Client: The target is pyridoxal kinase from Lachnoclostridium: MTENLGQENMKKRQKRIAVINDLACYGRCALAVSIPIISAMGIECSPIPTVVLSTNGAFEGVVSRDMASFQDEAFNHFHTLDINFDGASSGFHNNIDQLQATENFFKSLRNADKQTFIFVDPIMGDHGKLYSVSTEEVCVGYQRLLSYADVATPNLTECCRLLELPYPKETPTQEELSLMLQKLHELGPKYIVITGLDYGDQIGNMVSDGKNTELIMTPRIGKERSGTGDVFMSVLAGSMVCGATFKEAVKKSVEFLSKALTVTQEYDIPSRNGVCFELCLKDL

The starting minibinder is: MSEKVKEIVDKFFGILMQGPLSEEEDEEIRELWLSLSEEEKKEVIEEIMEERRRRGKDPLKEFVENFFKNIAEGGDANRLAFLLFLGIKPE

Computed backbone of the complex, before any changes:
Amino acid sequence: MTENLGQENMKKRQKRIAVINDLACYGRCALAVSIPIISAMGIECSPIPTVVLSTNGAFEGVVSRDMASFQDEAFNHFHTLDINFDGASSGFHNNIDQLQATENFFKSLRNADKQTFIFVDPIMGDHGKLYSVSTEEVCVGYQRLLSYADVATPNLTECCRLLELPYPKETPTQEELSLMLQKLHELGPKYIVITGLDYGDQIGNMVSDGKNTELIMTPRIGKERSGTGDVFMSVLAGSMVCGATFKEAVKKSVEFLSKALTVTQEYDIPSRNGVCFELCLKDL
Amino acid sequence: MSEKVKEIVDKFFGILMQGPLSEEEDEEIRELWLSLSEEEKKEVIEEIMEERRRRGKDPLKEFVENFFKNIAEGGDANRLAFLLFLGIKPE
Repeated sequence: MTENLGQENMKKRQKRIAVINDLACYGRCALAVSIPIISAMGIECSPIPTVVLSTNGAFEGVVSRDMASFQDEAFNHFHTLDINFDGASSGFHNNIDQLQATENFFKSLRNADKQTFIFVDPIMGDHGKLYSVSTEEVCVGYQRLLSYADVATPNLTECCRLLELPYPKETPTQEELSLMLQKLHELGPKYIVITGLDYGDQIGNMVSDGKNTELIMTPRIGKERSGTGDVFMSVLAGSMVCGATFKEAVKKSVEFLSKALTVTQEYDIPSRNGVCFELCLKDL
Repeated sequence: MSEKVKEIVDKFFGILMQGPLSEEEDEEIRELWLSLSEEEKKEVIEEIMEERRRRGKDPLKEFVENFFKNIAEGGDANRLAFLLFLGIKPE
């Protein structure tokens, strides 16, 4: 009787993830991707917009509304209400005030009885080029977020910026990637995946837990599309919060993204309109 | 400081801060370096070290010297910079 008292008082608790990213009203990126994916995984998604955008960044004339002060107010309100999270995921920020608000939140999570997994996608650039909003102070802000991260998902461009390396013409060798990962781990994250490495007709994801590395190769499916990183992170974060190992979570992300890209090819969808992940949600 | 010295210093920092050089741009750096006098080559190295120090960074003297030595021998500037900053001694 008394031995089971603690078990009898335990109830199932739904996992909850705070997702800090832009809210694009059109174009399947960021919060518009994360909310349905995380919800389909049976996880409560608490979205906190860094910036509200009319579309994703692949469209001309994007209208934006900065949400940095809202971020601070929302995080403070969560604290007042003693709202807790099993995971916290961060993505796009277009100014330093947004990054500072996110950092303050991460700091508060670390100061509490912290069981929150922190996931950082340090969104600064792609294809060897930084985005126009990725100023020096924004890049330093992302680097500061990494010091709180359990998991980071940089692409090669972002790895090179974080390590102050010139961007290479050809994908680094596995030995070179392993050395890059060693240096990236020193920035804070326990788990790192270098995403989207170009191997011609294949895509590589180089996974590291600080001890072991593994290159996960998958076929390149169709043209490059907006929002694939957001699909990847959403499945990754949801999987780990629900108890998957890092490697299992990366494999699930790759598999889901591959299915979604394959389905998307059956539709006449421009690359900037993203991935038809909605058609695959039952597979999560 | 000559125009040639300024130009090669600017190209060096361009490699570190921008995307990869084309084959044509890579050859331009090699040709420019080989056209310098020994005094001008020393000026390039000193200017790069001084500029890095101004930015609060390690002057990287041995890296800079090895970079240009390998460029003179036909090395790929993008590849050499990547390896050296990663901490791998180029062959």

Where do they meet?

Consultant: Binder helix 5 rests against the target's Glu164 to Pro172 loop and the helix bearing Glu176, Leu179, Met180 and Lys183, a nonpolar patch bordered by charges. All structures and outcomes here are computed predictions, not assay results.

Client: What about mutating binder leucine 16 to asparagine, lysine 57 to aspartate and leucine 83 to tyrosine?

Consultant: That design is far inferior by the score to its parent, the best design so far. No reliable pose emerges. In the parent, these residues meet target Pro166, Glu164 and Glu176, respectively. Asp57 could turn a salt bridge into repulsion, but no mutation is isolated.

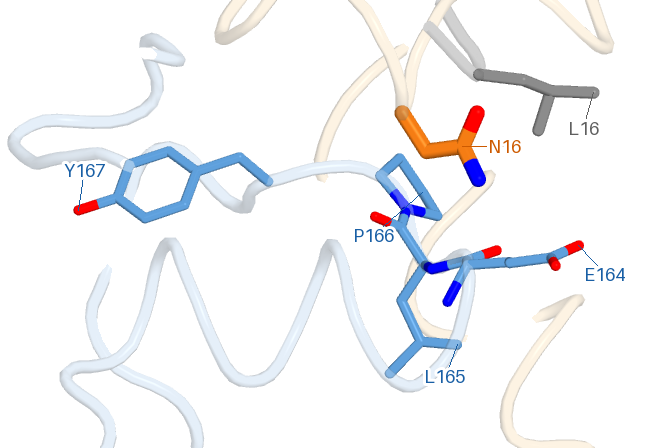
Leucine 16 (gray) to asparagine (orange), with target Glu164 through Tyr167 (blue). In every panel, a dashed line is a polar contact in that particular model; the text goes by what most predictions agree on, which may be fewer bonds.

Client: And isoleucine 88 to valine?

Consultant: The predicted effect is neutral, so the parent stays. The shortened loop residue only grazes target Leu179, suggesting that isoleucine's fuller contact adds little.

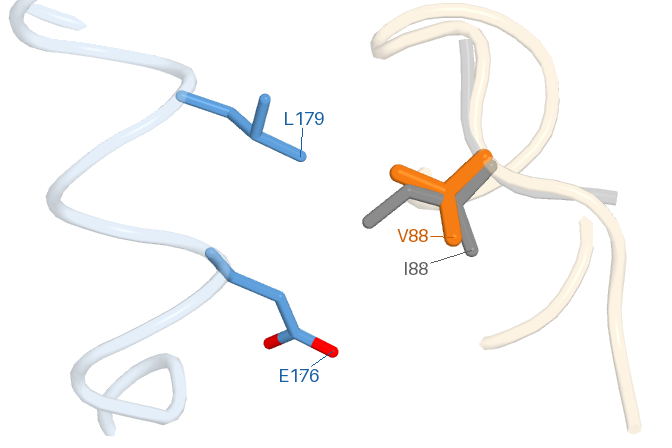
Isoleucine 88 to valine, with target Glu176 and Leu179.

Client: Asparagine 78 to threonine?

Consultant: Superior by the score, this becomes the parent. The helix 5 residue trades packing against target Lys169 for light touches on Pro166, Tyr167 and Pro168. Threonine's methyl group may suit that proline-rich loop.

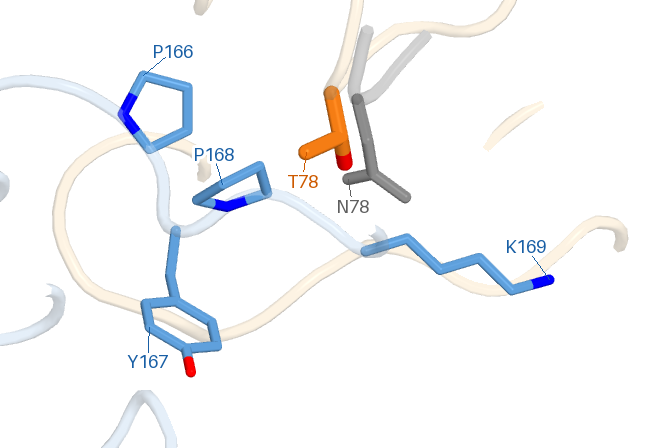
Asparagine 78 to threonine, with target Pro166 through Lys169.

Client: How about leucine 16 to lysine, threonine 78 to leucine and leucine 83 to lysine?

Consultant: The predicted effect is strongly negative, and the binder's placement is uncertain. The parent's Leu16, in helix 1, covers target Leu165 and Pro166, where a charge may be costly, though the other mutations could contribute.

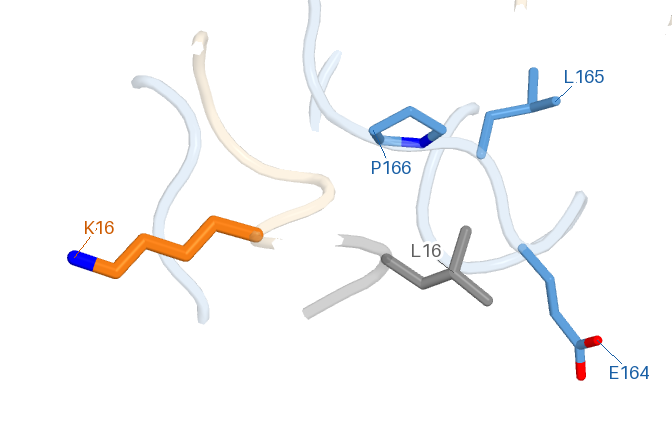
Leucine 16 to lysine, overlaid on the parent's pose, with target Glu164 through Pro166.

Client: Methionine 17 to leucine?

Consultant: It is about level by the score and is not kept. Neither side chain at this helix 1 position touches the target consistently.

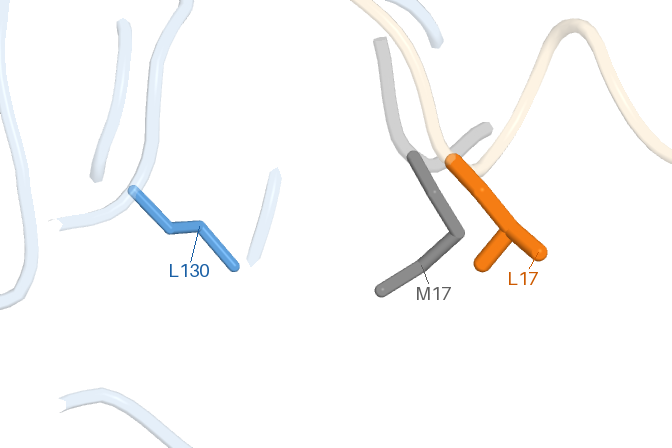
Methionine 17 to leucine, with target Leu130.

Client: What of arginine 79 to lysine, alanine 81 to leucine, leucine 83 to isoleucine and leucine 86 to lysine?

Consultant: These helix 5 mutations have a large negative predicted effect, leaving no dependable pose. Lys86 would put a charge where leucine nestles among target Leu165, Leu179 and Met180, and Lys79 might not reproduce arginine's salt bridge to target Glu176.

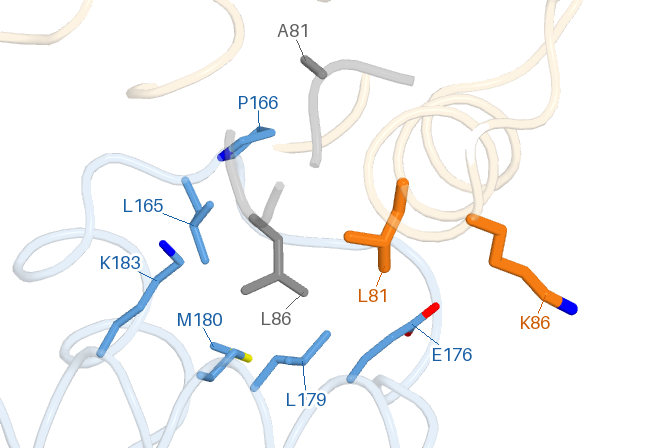
Leucine 86 to lysine and alanine 81 to leucine, overlaid on the parent's pose, with target Leu165, Pro166 and Met180.

Client: Proline 20 to methionine, arginine 79 to methionine and phenylalanine 82 to leucine?

Consultant: By the score, that is far inferior, and its pose is unresolved. Met79 cannot form a salt bridge with target Glu176, and Leu82 probably covers less of target Leu165, Pro168, Pro172 and Met180 than the ring does. Binder Pro20's contact with target Lys169 is also at risk.

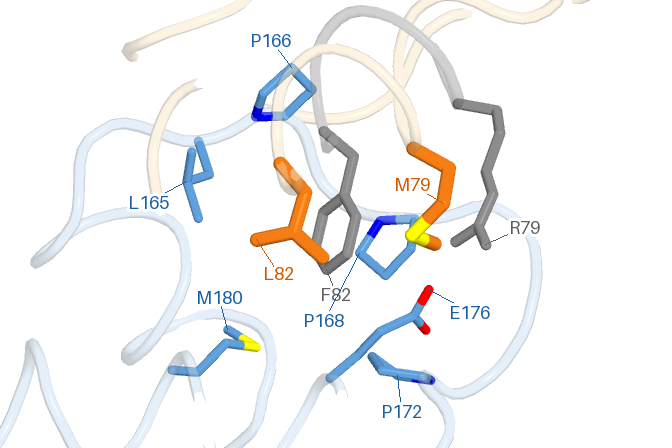
Phenylalanine 82 to leucine and arginine 79 to methionine, with target Pro168, Pro172 and Glu176.

Client: Glutamate 7 to alanine, isoleucine 71 to leucine, alanine 81 to leucine and phenylalanine 85 to leucine?

Consultant: The predicted effect is positive, and all four carry forward. Leu81 presses against target Pro166, which alanine only brushed, and Leu85 settles on target Leu165, replacing the ring's glancing contacts. Binder Thr78 now sits against Pro166 too. Positions 7 and 71 make no steady target contact, so closer packing is the plausible cause, though no mutation earns sole credit.

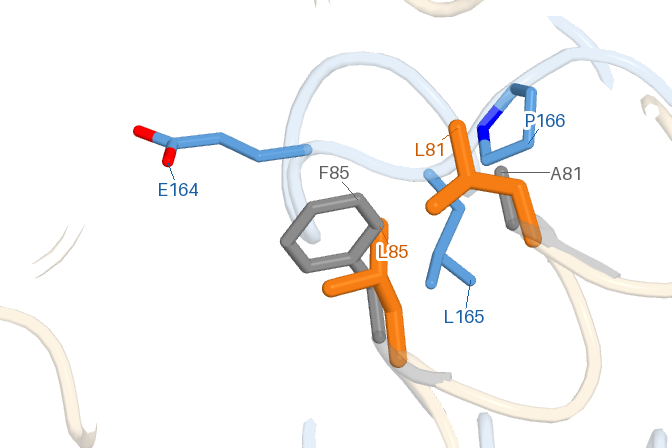
Phenylalanine 85 to leucine and alanine 81 to leucine, with target Glu164 through Pro166.

Client: And leucine 16 to glutamate, leucine 81 to valine, leucine 85 to asparagine and leucine 86 to valine?

Consultant: The design is much inferior by the score, with no trustworthy pose. Between them, the parent's leucines cover target Leu165 and Pro166, which shorter or polar side chains would presumably shield poorly.

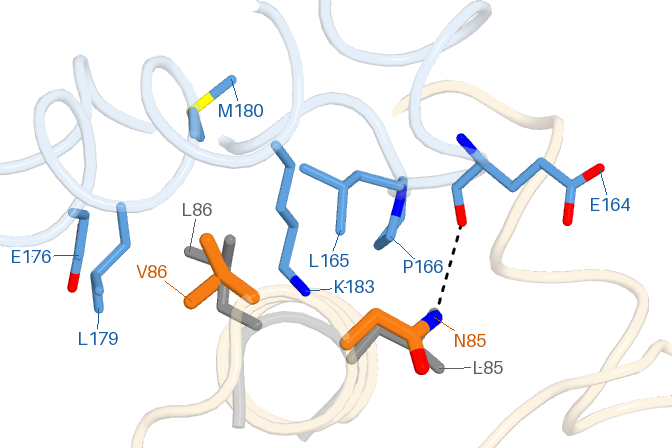
Leucine 86 to valine and leucine 85 to asparagine, with target Leu165, Leu179 and Met180.

Client: Proline 20 to phenylalanine, phenylalanine 82 to leucine and leucine 86 to histidine?

Consultant: A strongly negative effect is predicted, without a clear pose. Binder Phe82 and Leu86 both span the target's loop and helix, so losing an aromatic ring and adding polarity may undermine the central packing.

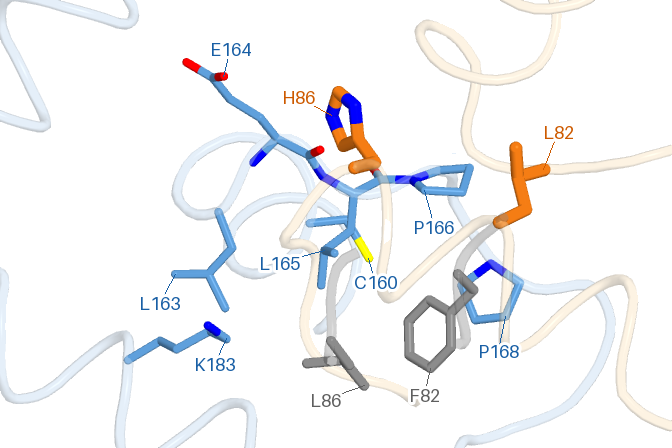
Phenylalanine 82 to leucine and leucine 86 to histidine, overlaid on the parent's pose, with target Leu165, Pro168 and Lys183.

Client: Leucine 83 to phenylalanine?

Consultant: That is far inferior by the score. Both side chains lie against target Glu176, so the contacts do not explain the drop.

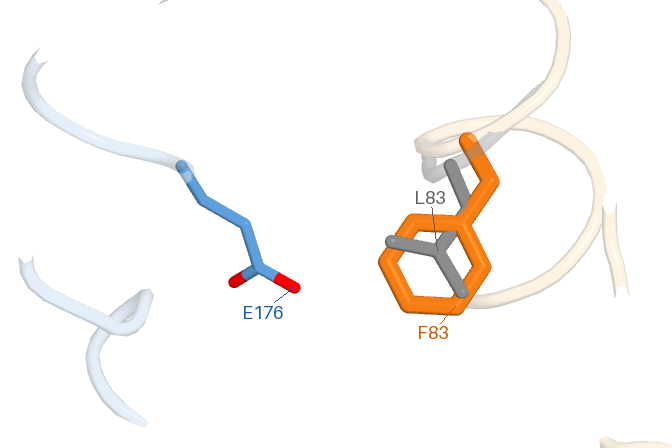
Leucine 83 to phenylalanine, with target Glu176.

Client: What about leucine 86 to phenylalanine?

Consultant: Its predicted effect is sharply negative, and no convincing pose remains. Leucine fits among target Leu165, Glu176, Leu179, Met180 and Lys183. Phenylalanine is also nonpolar, so size or shape is the likely problem.

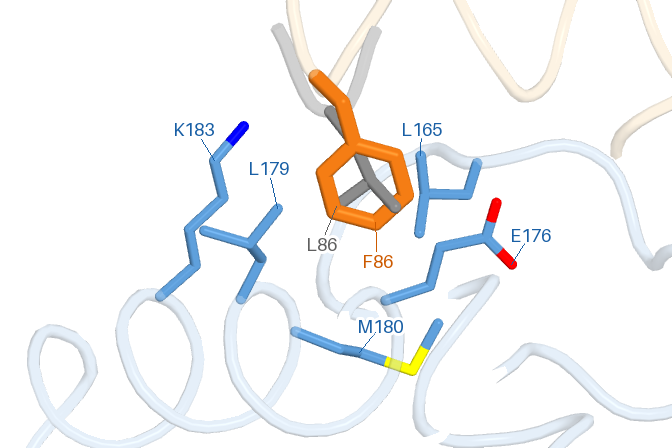
Leucine 86 to phenylalanine, with target Leu165, Leu179 and Met180.

Client: Aspartate 76 to glutamate, phenylalanine 82 to alanine and leucine 83 to glutamine?

Consultant: By the score, the result is greatly inferior. Loop residue 76 keeps its salt bridge to target Lys169, but Ala82 retains only target Pro166 from the ring's broad footprint, and Gln83 merely skims target Glu176. Lost packing probably explains it.

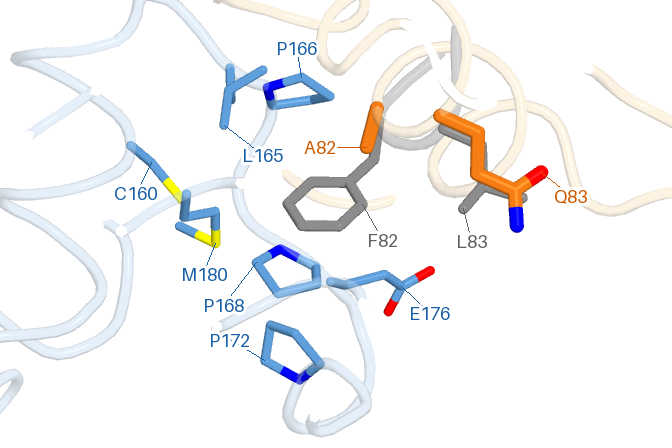
Phenylalanine 82 to alanine and leucine 83 to glutamine, with target Pro166, Glu176 and Met180.

Client: Aspartate 26 to leucine, leucine 81 to glycine, leucine 83 to asparagine and leucine 86 to phenylalanine?

Consultant: The predicted effect is heavily negative, and the pose is uncertain. Phe86 is already damaging alone. Removing binder Asp26's salt bridge to target Lys169 and Leu81's packing against target Pro166 may add to that.

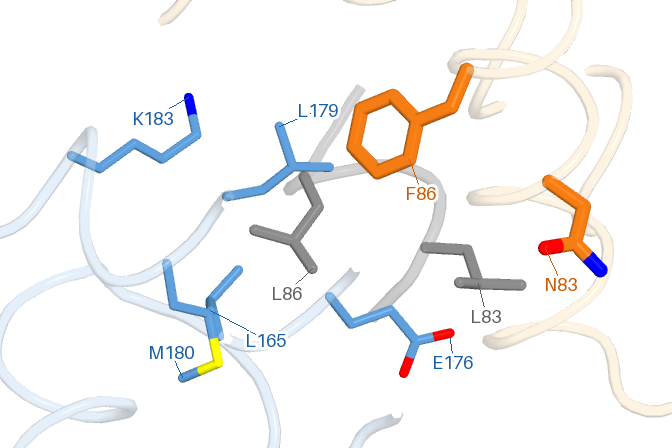
Leucine 86 to phenylalanine and leucine 83 to asparagine, overlaid on the parent's pose, with target Glu176, Leu179 and Met180.

Client: Methionine 17 to leucine, methionine 49 to alanine and phenylalanine 63 to glutamine?

Consultant: This design is superior by the score, and all three are kept. These positions, in helices 1, 3 and 4, have no steady target contact before or after. Binder Pro20 gains packing against target Pro168, perhaps through a small shift in the fold, but the cause is unclear.

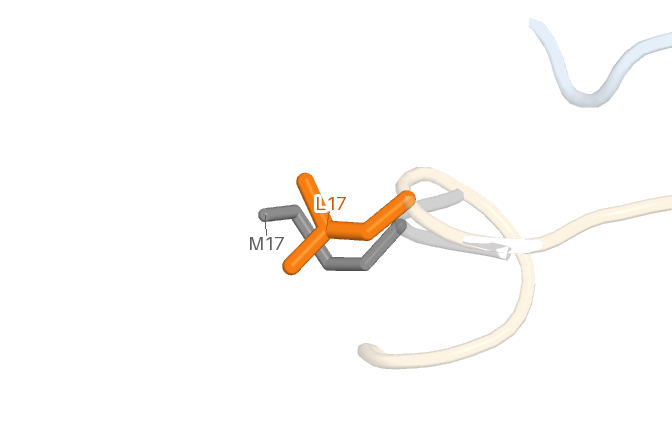
Methionine 17 to leucine, with no target residue close enough to draw.

Client: Which design is best overall?

Consultant: That last one, far superior to the start by the score, carrying Ala7, Leu17, Ala49, Gln63, Leu71, Thr78, Leu81 and Leu85: MSEKVKAIVDKFFGILLQGPLSEEEDEEIRELWLSLSEEEKKEVIEEIAEERRRRGKDPLKEQVENFFKNLAEGGDATRLLFLLLLGIKPE

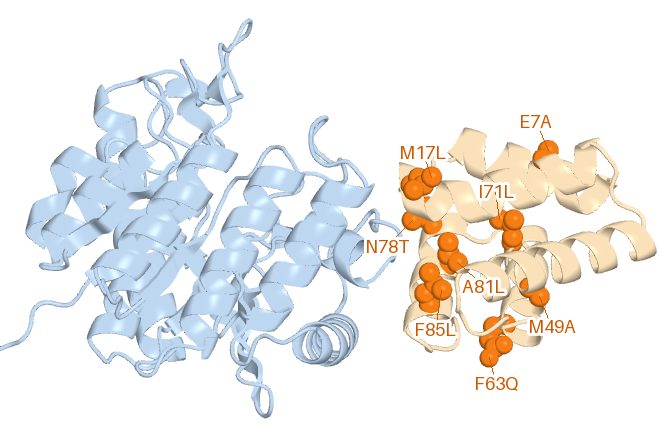
The final complex, with the target pale blue, the binder pale orange and mutated side chains as orange spheres.

Client: What does this target want from a binder?

Consultant: The predictions favor a closely fitted nonpolar center, with aromatic Phe82 and aliphatic Leu86 spanning the target's loop and helix. Binder Ile15, Leu16, Thr78, Leu81 and Leu85 cover target Leu165 and Pro166, while binder Pro20 lies further along that loop. Around them, binder Lys57, Asp76 and Arg79 pair with target Glu164, Lys169 and Glu176, though no design isolates those salt bridges.

The predictions disfavor phenylalanine at binder positions 83 and 86. Less directly, the combined mutations argue against shrinking Phe82 or putting polar or charged side chains in place of the interface leucines.